Side-chain changes in a nanobody against a DNA repair methyltransferase

The target was methylated-DNA--[protein]-cysteine S-methyltransferase from a Planctomycetota bacterium.

Target sequence: MDLDQFCLRHRLGPAKEVELARNRVQLSQLPEYLAGRRTVFDLPLDLTGTPFQRRCWQALLQIPFGETCTYAQLACALGMAPGAARAVGQANGANPVPVIVPCHRVVASVGLGGYAGGLDLKRRLLELEGVSPHTL

Starting nanobody (both chains numbered sequentially): QVQLVESGGGLVQPGGSLRLSCAASGSFSSAFGVGWYRQAPGEQRESVASMLNKGYINYADSVKGRFTISRDNAKNTVALQMNSLKPEDTAVYYCHAFKFGQGSGREYWGQGTQVTVSS

Modelled complex:
């Protein structure tokens, strides 16, 4: 998947384009990731959102390439009750910089859960990262 | 497979301190998130403190400033230092760990240790 297809599939609008443009000098890393040559992004990020959204997105950054966790596990990492999984899922859906902030690495206890770019794209990203087909 | 065993619980007077320890049979390497939960009779289990392997730490508002989570990877232990204890801290305390993984991952729970704060 090239950069133009990525932006189209994630439906990056004007506000998201401004956020992505602020990080444009570093976007050379995304083509390297999509080609399987990069596993870690080294980018300065300025993420705009509610305090809760920002806490969620910073916790997402802790999930390693090729690893996943559940929404309930992410809620626990945020110091919340396991029942807060729905609120975590909503914050994941509001992620302004998909892939770079790796919301695709969060899955349901059964199945993929949701993804703003569609579940086919989520599965392809996880497969790119070496996630087993048996768990997708 | 990781097994977790808590220790350090007991009876303490209000204002006192306790140090809970959790020993793991496996490594608490950078692949594990760790934490402490508690459950009082008739209540739901709640998060007390959590730590990701990169030092991302969260505390429940009710314990912030009084409790400190720490880990010692060389000893495969996680600790909870509890200061200025209050009667409302009375609960069974559980050590929790999870490993990031493909699919749902793996979660590990200790059997719990009782903490009682009574005047």
């Amino acid at each position: 998947m090239d950069l133009d297809q990525f932006c189209l599939r994630h439906r990056l609008g004007p506000a998201k384009e401004v956020e992505l443009a602020r990080n444009r000098v570093q976007l050379s890393q995304l083509p390297e990731y999509l080609a399987g040559r990069r596993t870690v992004f080294d980018l300065p990020l300025d993420l705009t959102g509610t305090p809760f959204q920002r806490r969620c997105w910073q916790a997402l950054l802790q999930i390693p390439f090729g690893e996943t966790c559940t929404y309930a596990q992410l809620a626990c990492a945020l110091g919340m009750a396991p029942g807060a999984a729905r609120a975590v899922g909503q914050a994941n859906g509001a992620n302004p910089v998909p892939v770079i902030v790796p919301c695709h690495r969060v899955v349901a206890s059964v199945g993929l859960g949701g993804y703003a770019g569609g579940l086919d794209l989520k599965r392809r990203l996880l497969e790119l990262e070496g996630v087993s087909p048996h768990t997708l | 497979q990781v097994q977790l065993v808590e220790s350090g619980g007991g009876l303490v007077q209000p204002g006192g301190s306790l140090r809970l320890s959790c020993a793991a049979s496996g490594s608490f390497s950078s692949a594990f998130g760790v934490g402490w939960y508690r459950q009082a009779p008739g209540e739901q289990r709640e998060s007390v403190a959590s730590m990701l392997n990169k030092g991302y730490i969260n505390y429940a508002d009710s314990v912030k400033g009084r409790f400190t989570i720490s880990r010692d990877n060389a000893k495969n232990t996680v600790a909870l230092q509890m200061n200025s204890l209050k009667p409302e801290d009375t609960a069974v305390y559980y050590c929790h760990a999870f490993k990031f993984g493909q699919g749902s991952g793996r979660e590990y729970w200790g059997q719990g240790t009782q903490v009682t704060v009574s005047s």

All structures and effects on binding were computed, and none was measured in an experiment.

The first variant put threonine in place of the binder's Gly101 and arginine in place of Ser104, both in CDR3. Predicted affinity was higher, and it became the incumbent. The glycine's backbone had hydrogen-bonded to target Glu67 and Thr68, and the serine's to Gln73, whereas both replacements only grazed the target. These local contacts did not explain the gain, although binder Phe32 newly reached target Ala77.

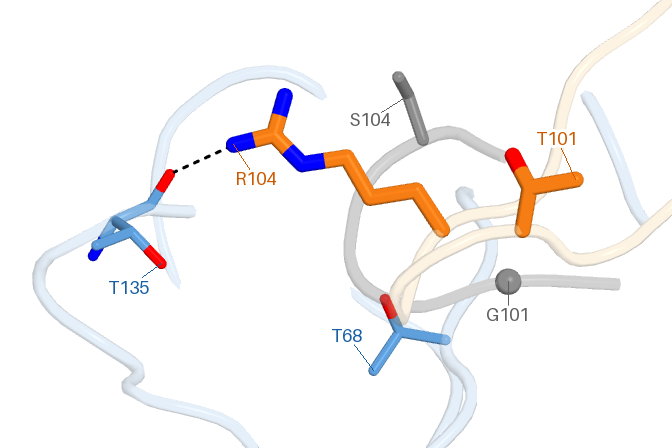
Arg104 and Thr101 (new side chains orange) near target Thr68 and Thr135 (blue), with the earlier binder (old side chains gray) overlaid on the new pose. The close-ups each come from a single predicted structure, whose polar contacts are dashed; the description keeps to bonds found in a majority of the models.

Alanine in place of Gly33 and aspartate in place of Glu107 gave higher predicted affinity, and both were kept. In CDR1, Ala33 rested against target Ala77, where glycine had made no lasting contact, so its methyl group may have filled a small gap. Asp107, like the glutamate, only brushed target Gln73.

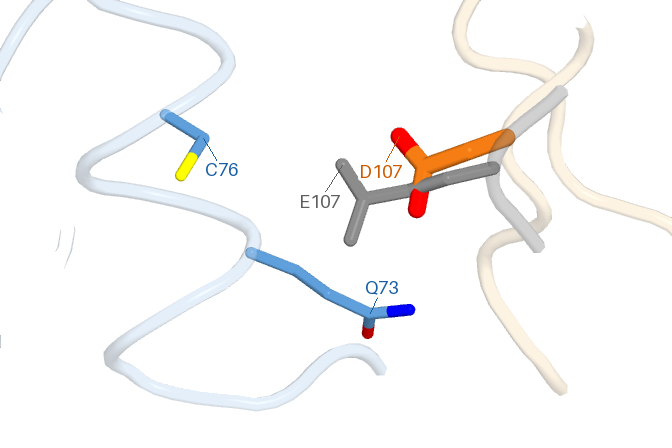
Aspartate in place of Glu107, beside target Gln73 and Cys76.

With aspartate in place of Lys54 and valine in place of Phe100, predicted affinity was much lower, and the incumbent stayed. Asp54 in CDR2 gained a salt bridge to target Arg55. However, the CDR3 phenylalanine had covered target Ile63, Pro64, Glu67, Thr68 and Cys69, and valine reached only Pro64 and Glu67. It was probably too short for this partly nonpolar patch.

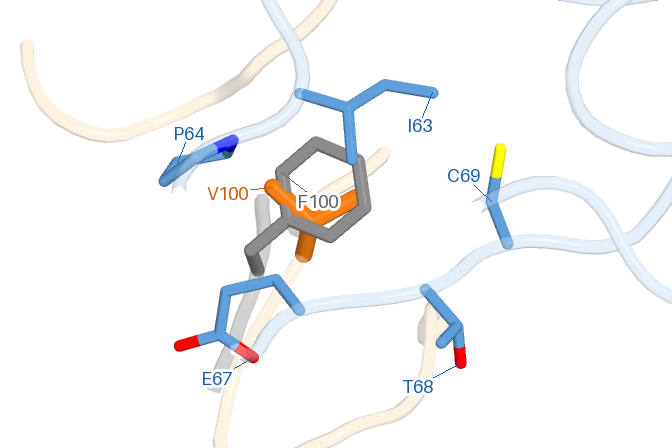
Valine in place of Phe100, with target Ile63, Pro64 and Glu67 to Cys69.

The next variant had tyrosine in place of Phe32 and again aspartate in place of Lys54. Its predicted affinity was higher, making it the incumbent. Tyr32 kept the ring's contacts with target Gln62, Ile63, Leu74 and Ala77 and added a hydrogen bond to the Ala59 backbone. Asp54 paired with target Arg55, whose charge would not favor lysine. Either change, or both, could have helped.

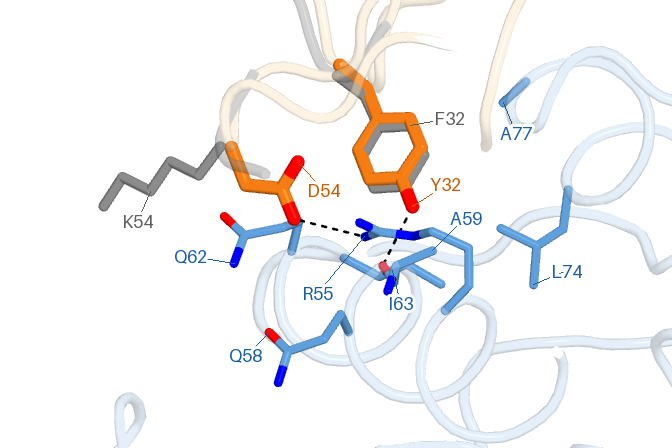
Tyr32 and Asp54 in place of phenylalanine and lysine, near target Arg55, Ala59, Gln62, Ile63, Leu74 and Ala77.

Serine in place of Asp54, with glutamine in place of Phe100, gave much lower predicted affinity and was discarded. The complex could not be modeled reliably, so the new contacts were unknown. Removing the charge opposite target Arg55 and offering a polar amide to Ile63 and Cys69 were both plausible costs.

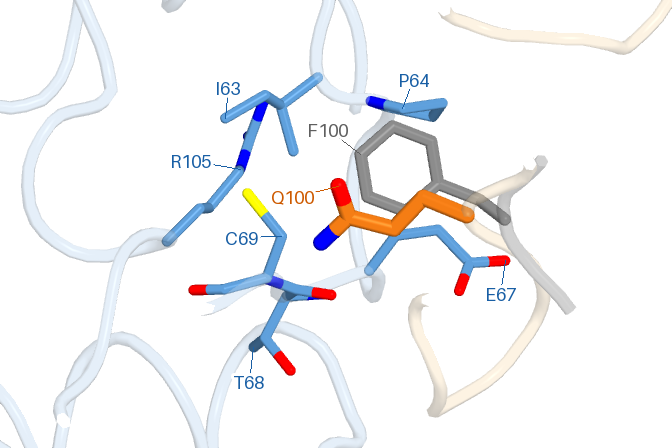
Glutamine in place of Phe100, overlaid on the earlier design's pose near target Ile63, Pro64 and Glu67 to Cys69.

For asparagine in place of Tyr56 and isoleucine in place of Gly105, predicted affinity was much lower, and neither was kept. The CDR2 tyrosine had lain against target Arg55 and Leu78, while asparagine only skimmed Arg55. Ile105 kept the backbone bond to target Thr68 but lost that to Gln73. Its side chain met target Cys69 as binder Phe98 and Phe100 lost that contact, which suggested crowding.

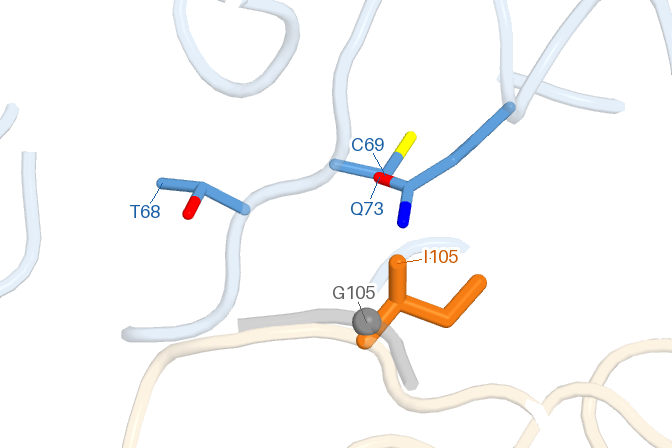
Isoleucine in place of Gly105, with target Thr68, Cys69 and Gln73.

Glutamate in place of Tyr32 and tyrosine in place of Arg106 left predicted affinity much lower, so the incumbent stood. Position 106 hardly met target Gln73 with either residue. Glu32 gave up the bond to target Ala59 and the contacts with Ile63, Leu74 and Ala77, retaining a faint touch on Gln62. A carboxylate was probably ill suited to this largely hydrophobic site.

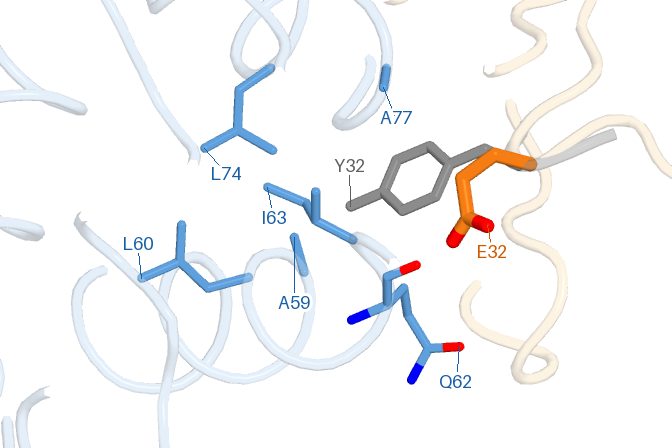
Glutamate in place of Tyr32, with target Ala59, Gln62, Ile63, Leu74 and Ala77.

A variant with glutamine in place of Tyr56 and threonine in place of Gly103 had lower predicted affinity and was set aside. Gln56 still reached target Arg55 but missed Leu78. Gly103 had bonded through its backbone to target Glu67 and Thr68, and threonine kept only part of the Thr68 bonding. A branched residue may have restricted the loop's shape.

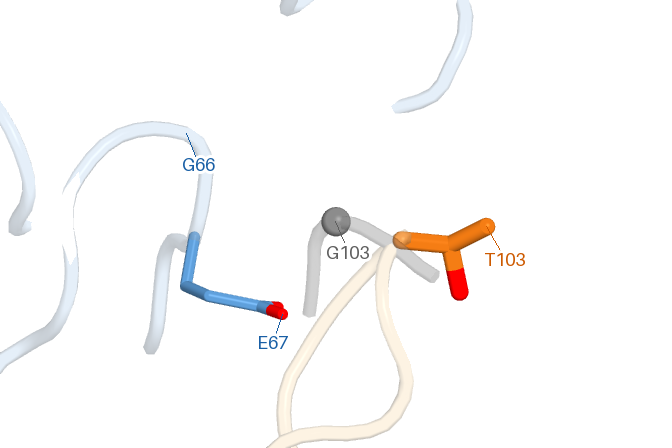
Threonine in place of Gly103, beside target Gly66 and Glu67.

Alanine in place of both Tyr56 and Phe100 gave much lower predicted affinity and was not adopted. Ala56 lost hold of target Arg55 and Leu78, and Ala100 only grazed the patch around target Ile63. Binder Gly103 and Arg104 also lost backbone bonds to target Glu67. As with valine, this suggested that a side chain of sufficient size at position 100 helped seat CDR3.

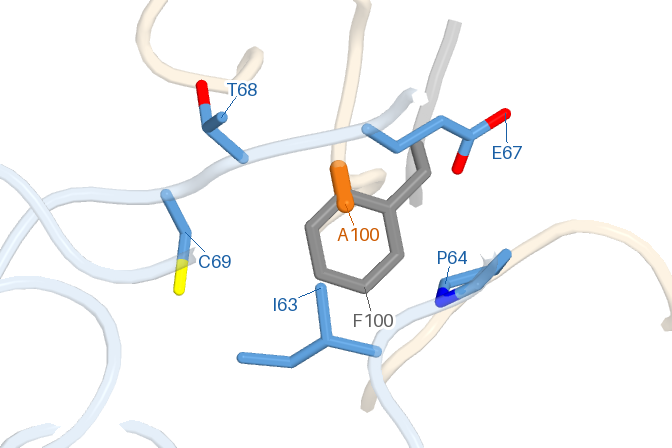
Alanine in place of Phe100, with target Ile63, Pro64 and Glu67 to Cys69.

With serine in place of Asp54 and isoleucine in place of Arg104, predicted affinity was lower, and the incumbent remained. Ser54 stayed against target Gln62 but could not form the salt bridge to Arg55. Ile104 preserved the backbone bond to target Glu67. The lost charge pair was thus the clearer explanation, though it was not tested alone.

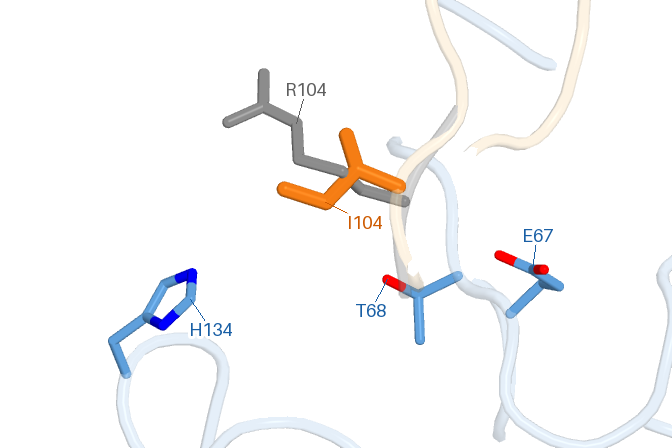
Isoleucine in place of Arg104, near target Glu67, Thr68 and His134.

Another variant combined lysine in place of Asn53, leucine in place of both Phe98 and Phe100, and arginine in place of Gln102. Predicted affinity was higher, and it took over as the incumbent. The Lys53 backbone bonded to target Gln62, which asparagine had only brushed, and binder Asp54 gained bonds there too. Leu98 kept target Gln73 but lost Cys69. Leu100 still covered target Ile63, Glu67 and Cys69, so an aromatic ring appeared unnecessary. Arg102, longer than glutamine, reached the backbone of target Glu129 and Gly130. No single change could be credited.

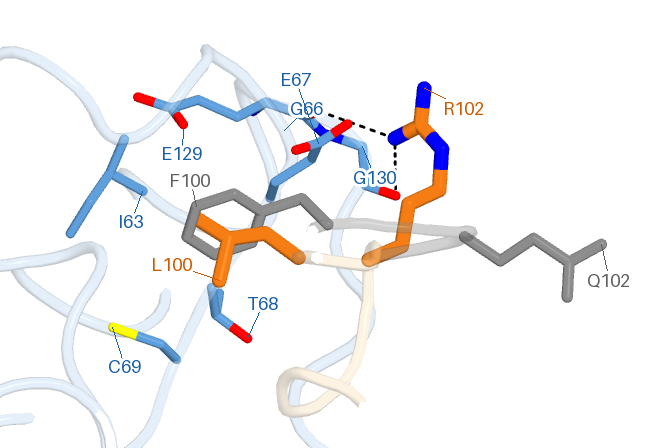
Leu100 and Arg102 in place of phenylalanine and glutamine, with target Ile63, Glu67, Cys69, Glu129 and Gly130.

Arginine in place of Tyr32 and valine in place of Ala33 made predicted affinity much lower, and both were dropped. Val33 met target Ala77, as alanine had. Arg32 lay against target Pro64 and left the tyrosine's site, while binder Lys53 and Asp54 lost backbone bonds to target Gln62. That site seemed no more welcoming to a positive charge than to a negative one.

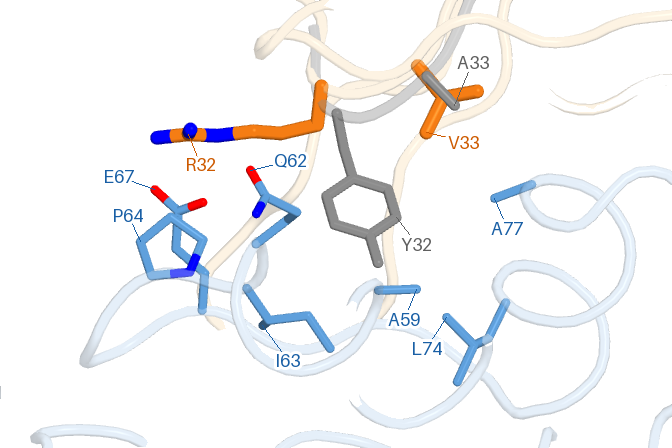
Arg32 and Val33 in place of tyrosine and alanine, near target Ala59, Gln62, Ile63, Pro64, Leu74 and Ala77.

With lysine in place of both Tyr32 and Arg104, predicted affinity was much lower, leaving the incumbent unchanged. Lys32 made only faint contacts where the ring had sat. In this incumbent, Arg104 lay along target Thr70, Val107, Ser109 and Leu136 and bonded to the backbone of Ala108, Ser109 and Gly111. Of those bonds, lysine kept only the one to Ser109, probably because its amine could not match the spread of arginine's guanidinium group.

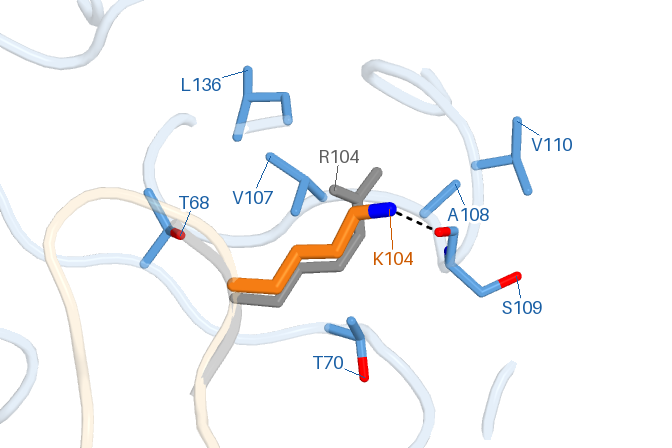
Lysine in place of Arg104, with target Thr70, Val107 to Val110 and Leu136.

Lysine in place of Tyr56 and tyrosine in place of Arg106 left predicted affinity about the same, and the incumbent was retained. Lys56 lost the tyrosine's contact with target Arg55, though binder Asn58 gained a hydrogen bond to that residue. Position 106 remained peripheral. Tyr56 therefore looked dispensable here, suggesting that the earlier losses involving positions 56 and 106 owed much to the accompanying changes.

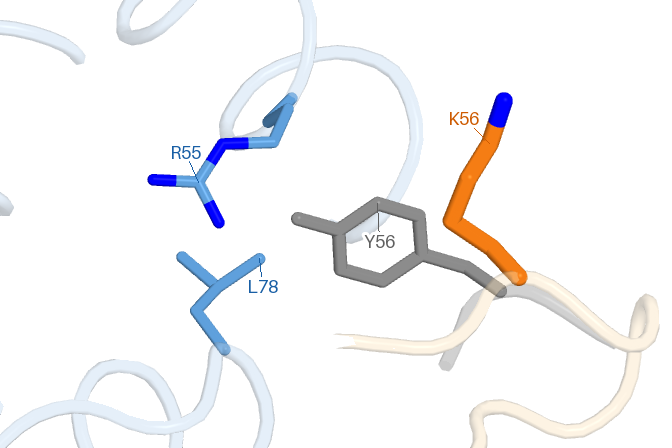
Lysine in place of Tyr56, near target Arg55 and Leu78.

Arginine in place of Tyr32, now with phenylalanine in place of Asn58, gave much lower predicted affinity and was rejected. No dependable model of the complex emerged. The variant lacked both the tyrosine ring and the CDR2 asparagine, which had bonded to the backbone of target Leu78, and their effects could not be separated.

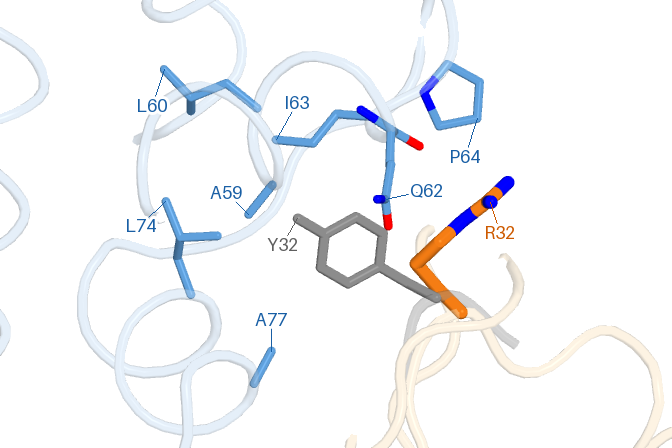
Arginine in place of Tyr32, with target Ala59, Gln62, Ile63, Leu74 and Ala77.

For tyrosine in place of Ser50 and serine in place of Thr101, predicted affinity was lower, and the incumbent held. Ser101 preserved the backbone pairing with target Thr68. In CDR2, Tyr50 traded serine's hydrogen bond to the target Ala77 backbone for side-chain contact with Cys76 and Ala77. Its bulk may have shifted the loop, since binder Lys53 lost its bond to target Gln62.

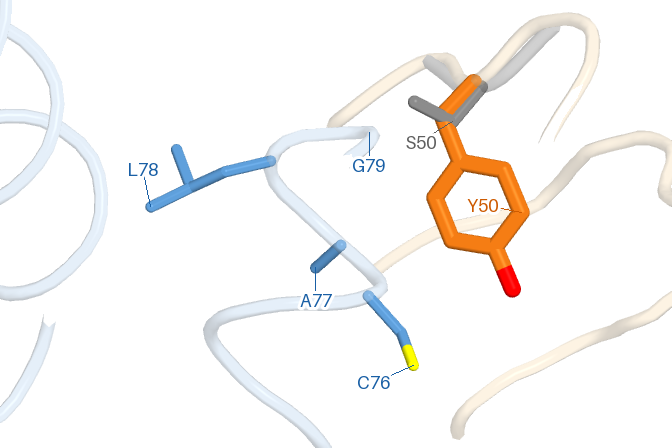
Tyrosine in place of Ser50, beside target Cys76 to Gly79.

The best design was the variant that introduced Lys53, Leu98, Leu100 and Arg102. It also carried Tyr32, Ala33, Asp54, Thr101, Arg104 and Asp107 from earlier incumbents. Its predicted affinity was much higher than that of the starting nanobody, and its interface was modeled with confidence.

Best design: QVQLVESGGGLVQPGGSLRLSCAASGSFSSAYAVGWYRQAPGEQRESVASMLKDGYINYADSVKGRFTISRDNAKNTVALQMNSLKPEDTAVYYCHALKLTRGRGRDYWGQGTQVTVSS

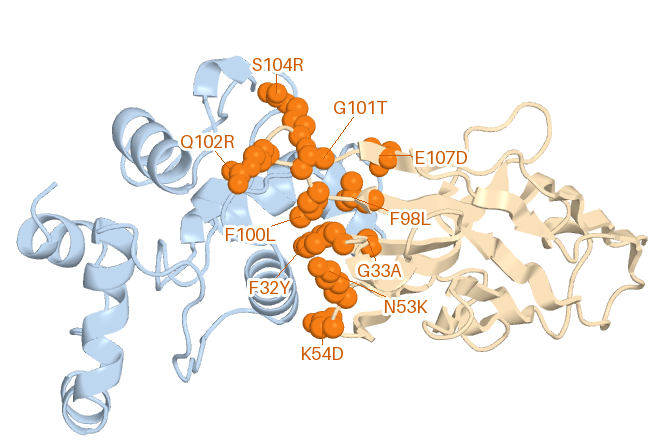
The whole final complex, with the target pale blue, the binder pale orange and side chains that differ from the start as orange spheres.

Because changes came in groups, the preferences at single positions were inferences. The predictions favored an aromatic residue at binder position 32, especially tyrosine, against target Ala59, Ile63, Leu74 and Ala77, with a small alanine beside it at 33. They favored leucine or phenylalanine at 100, over target Ile63 and Cys69, and aspartate at 54, opposite target Arg55. Ser50 and Asn58 supplied compact polar groups for the target backbone at Ala77 and Leu78. In CDR3, glycines at 103 and 105 suited backbone bonding to target Thr68, while arginines at 102 and 104 reached the target backbone around Glu129 and Ser109. Positions 56 and 106 appeared more tolerant. The predictions argued against charge at 32, short or polar side chains at 100, loss of the acid at 54 or the arginine at 104, and added bulk at 50, 103 or 105.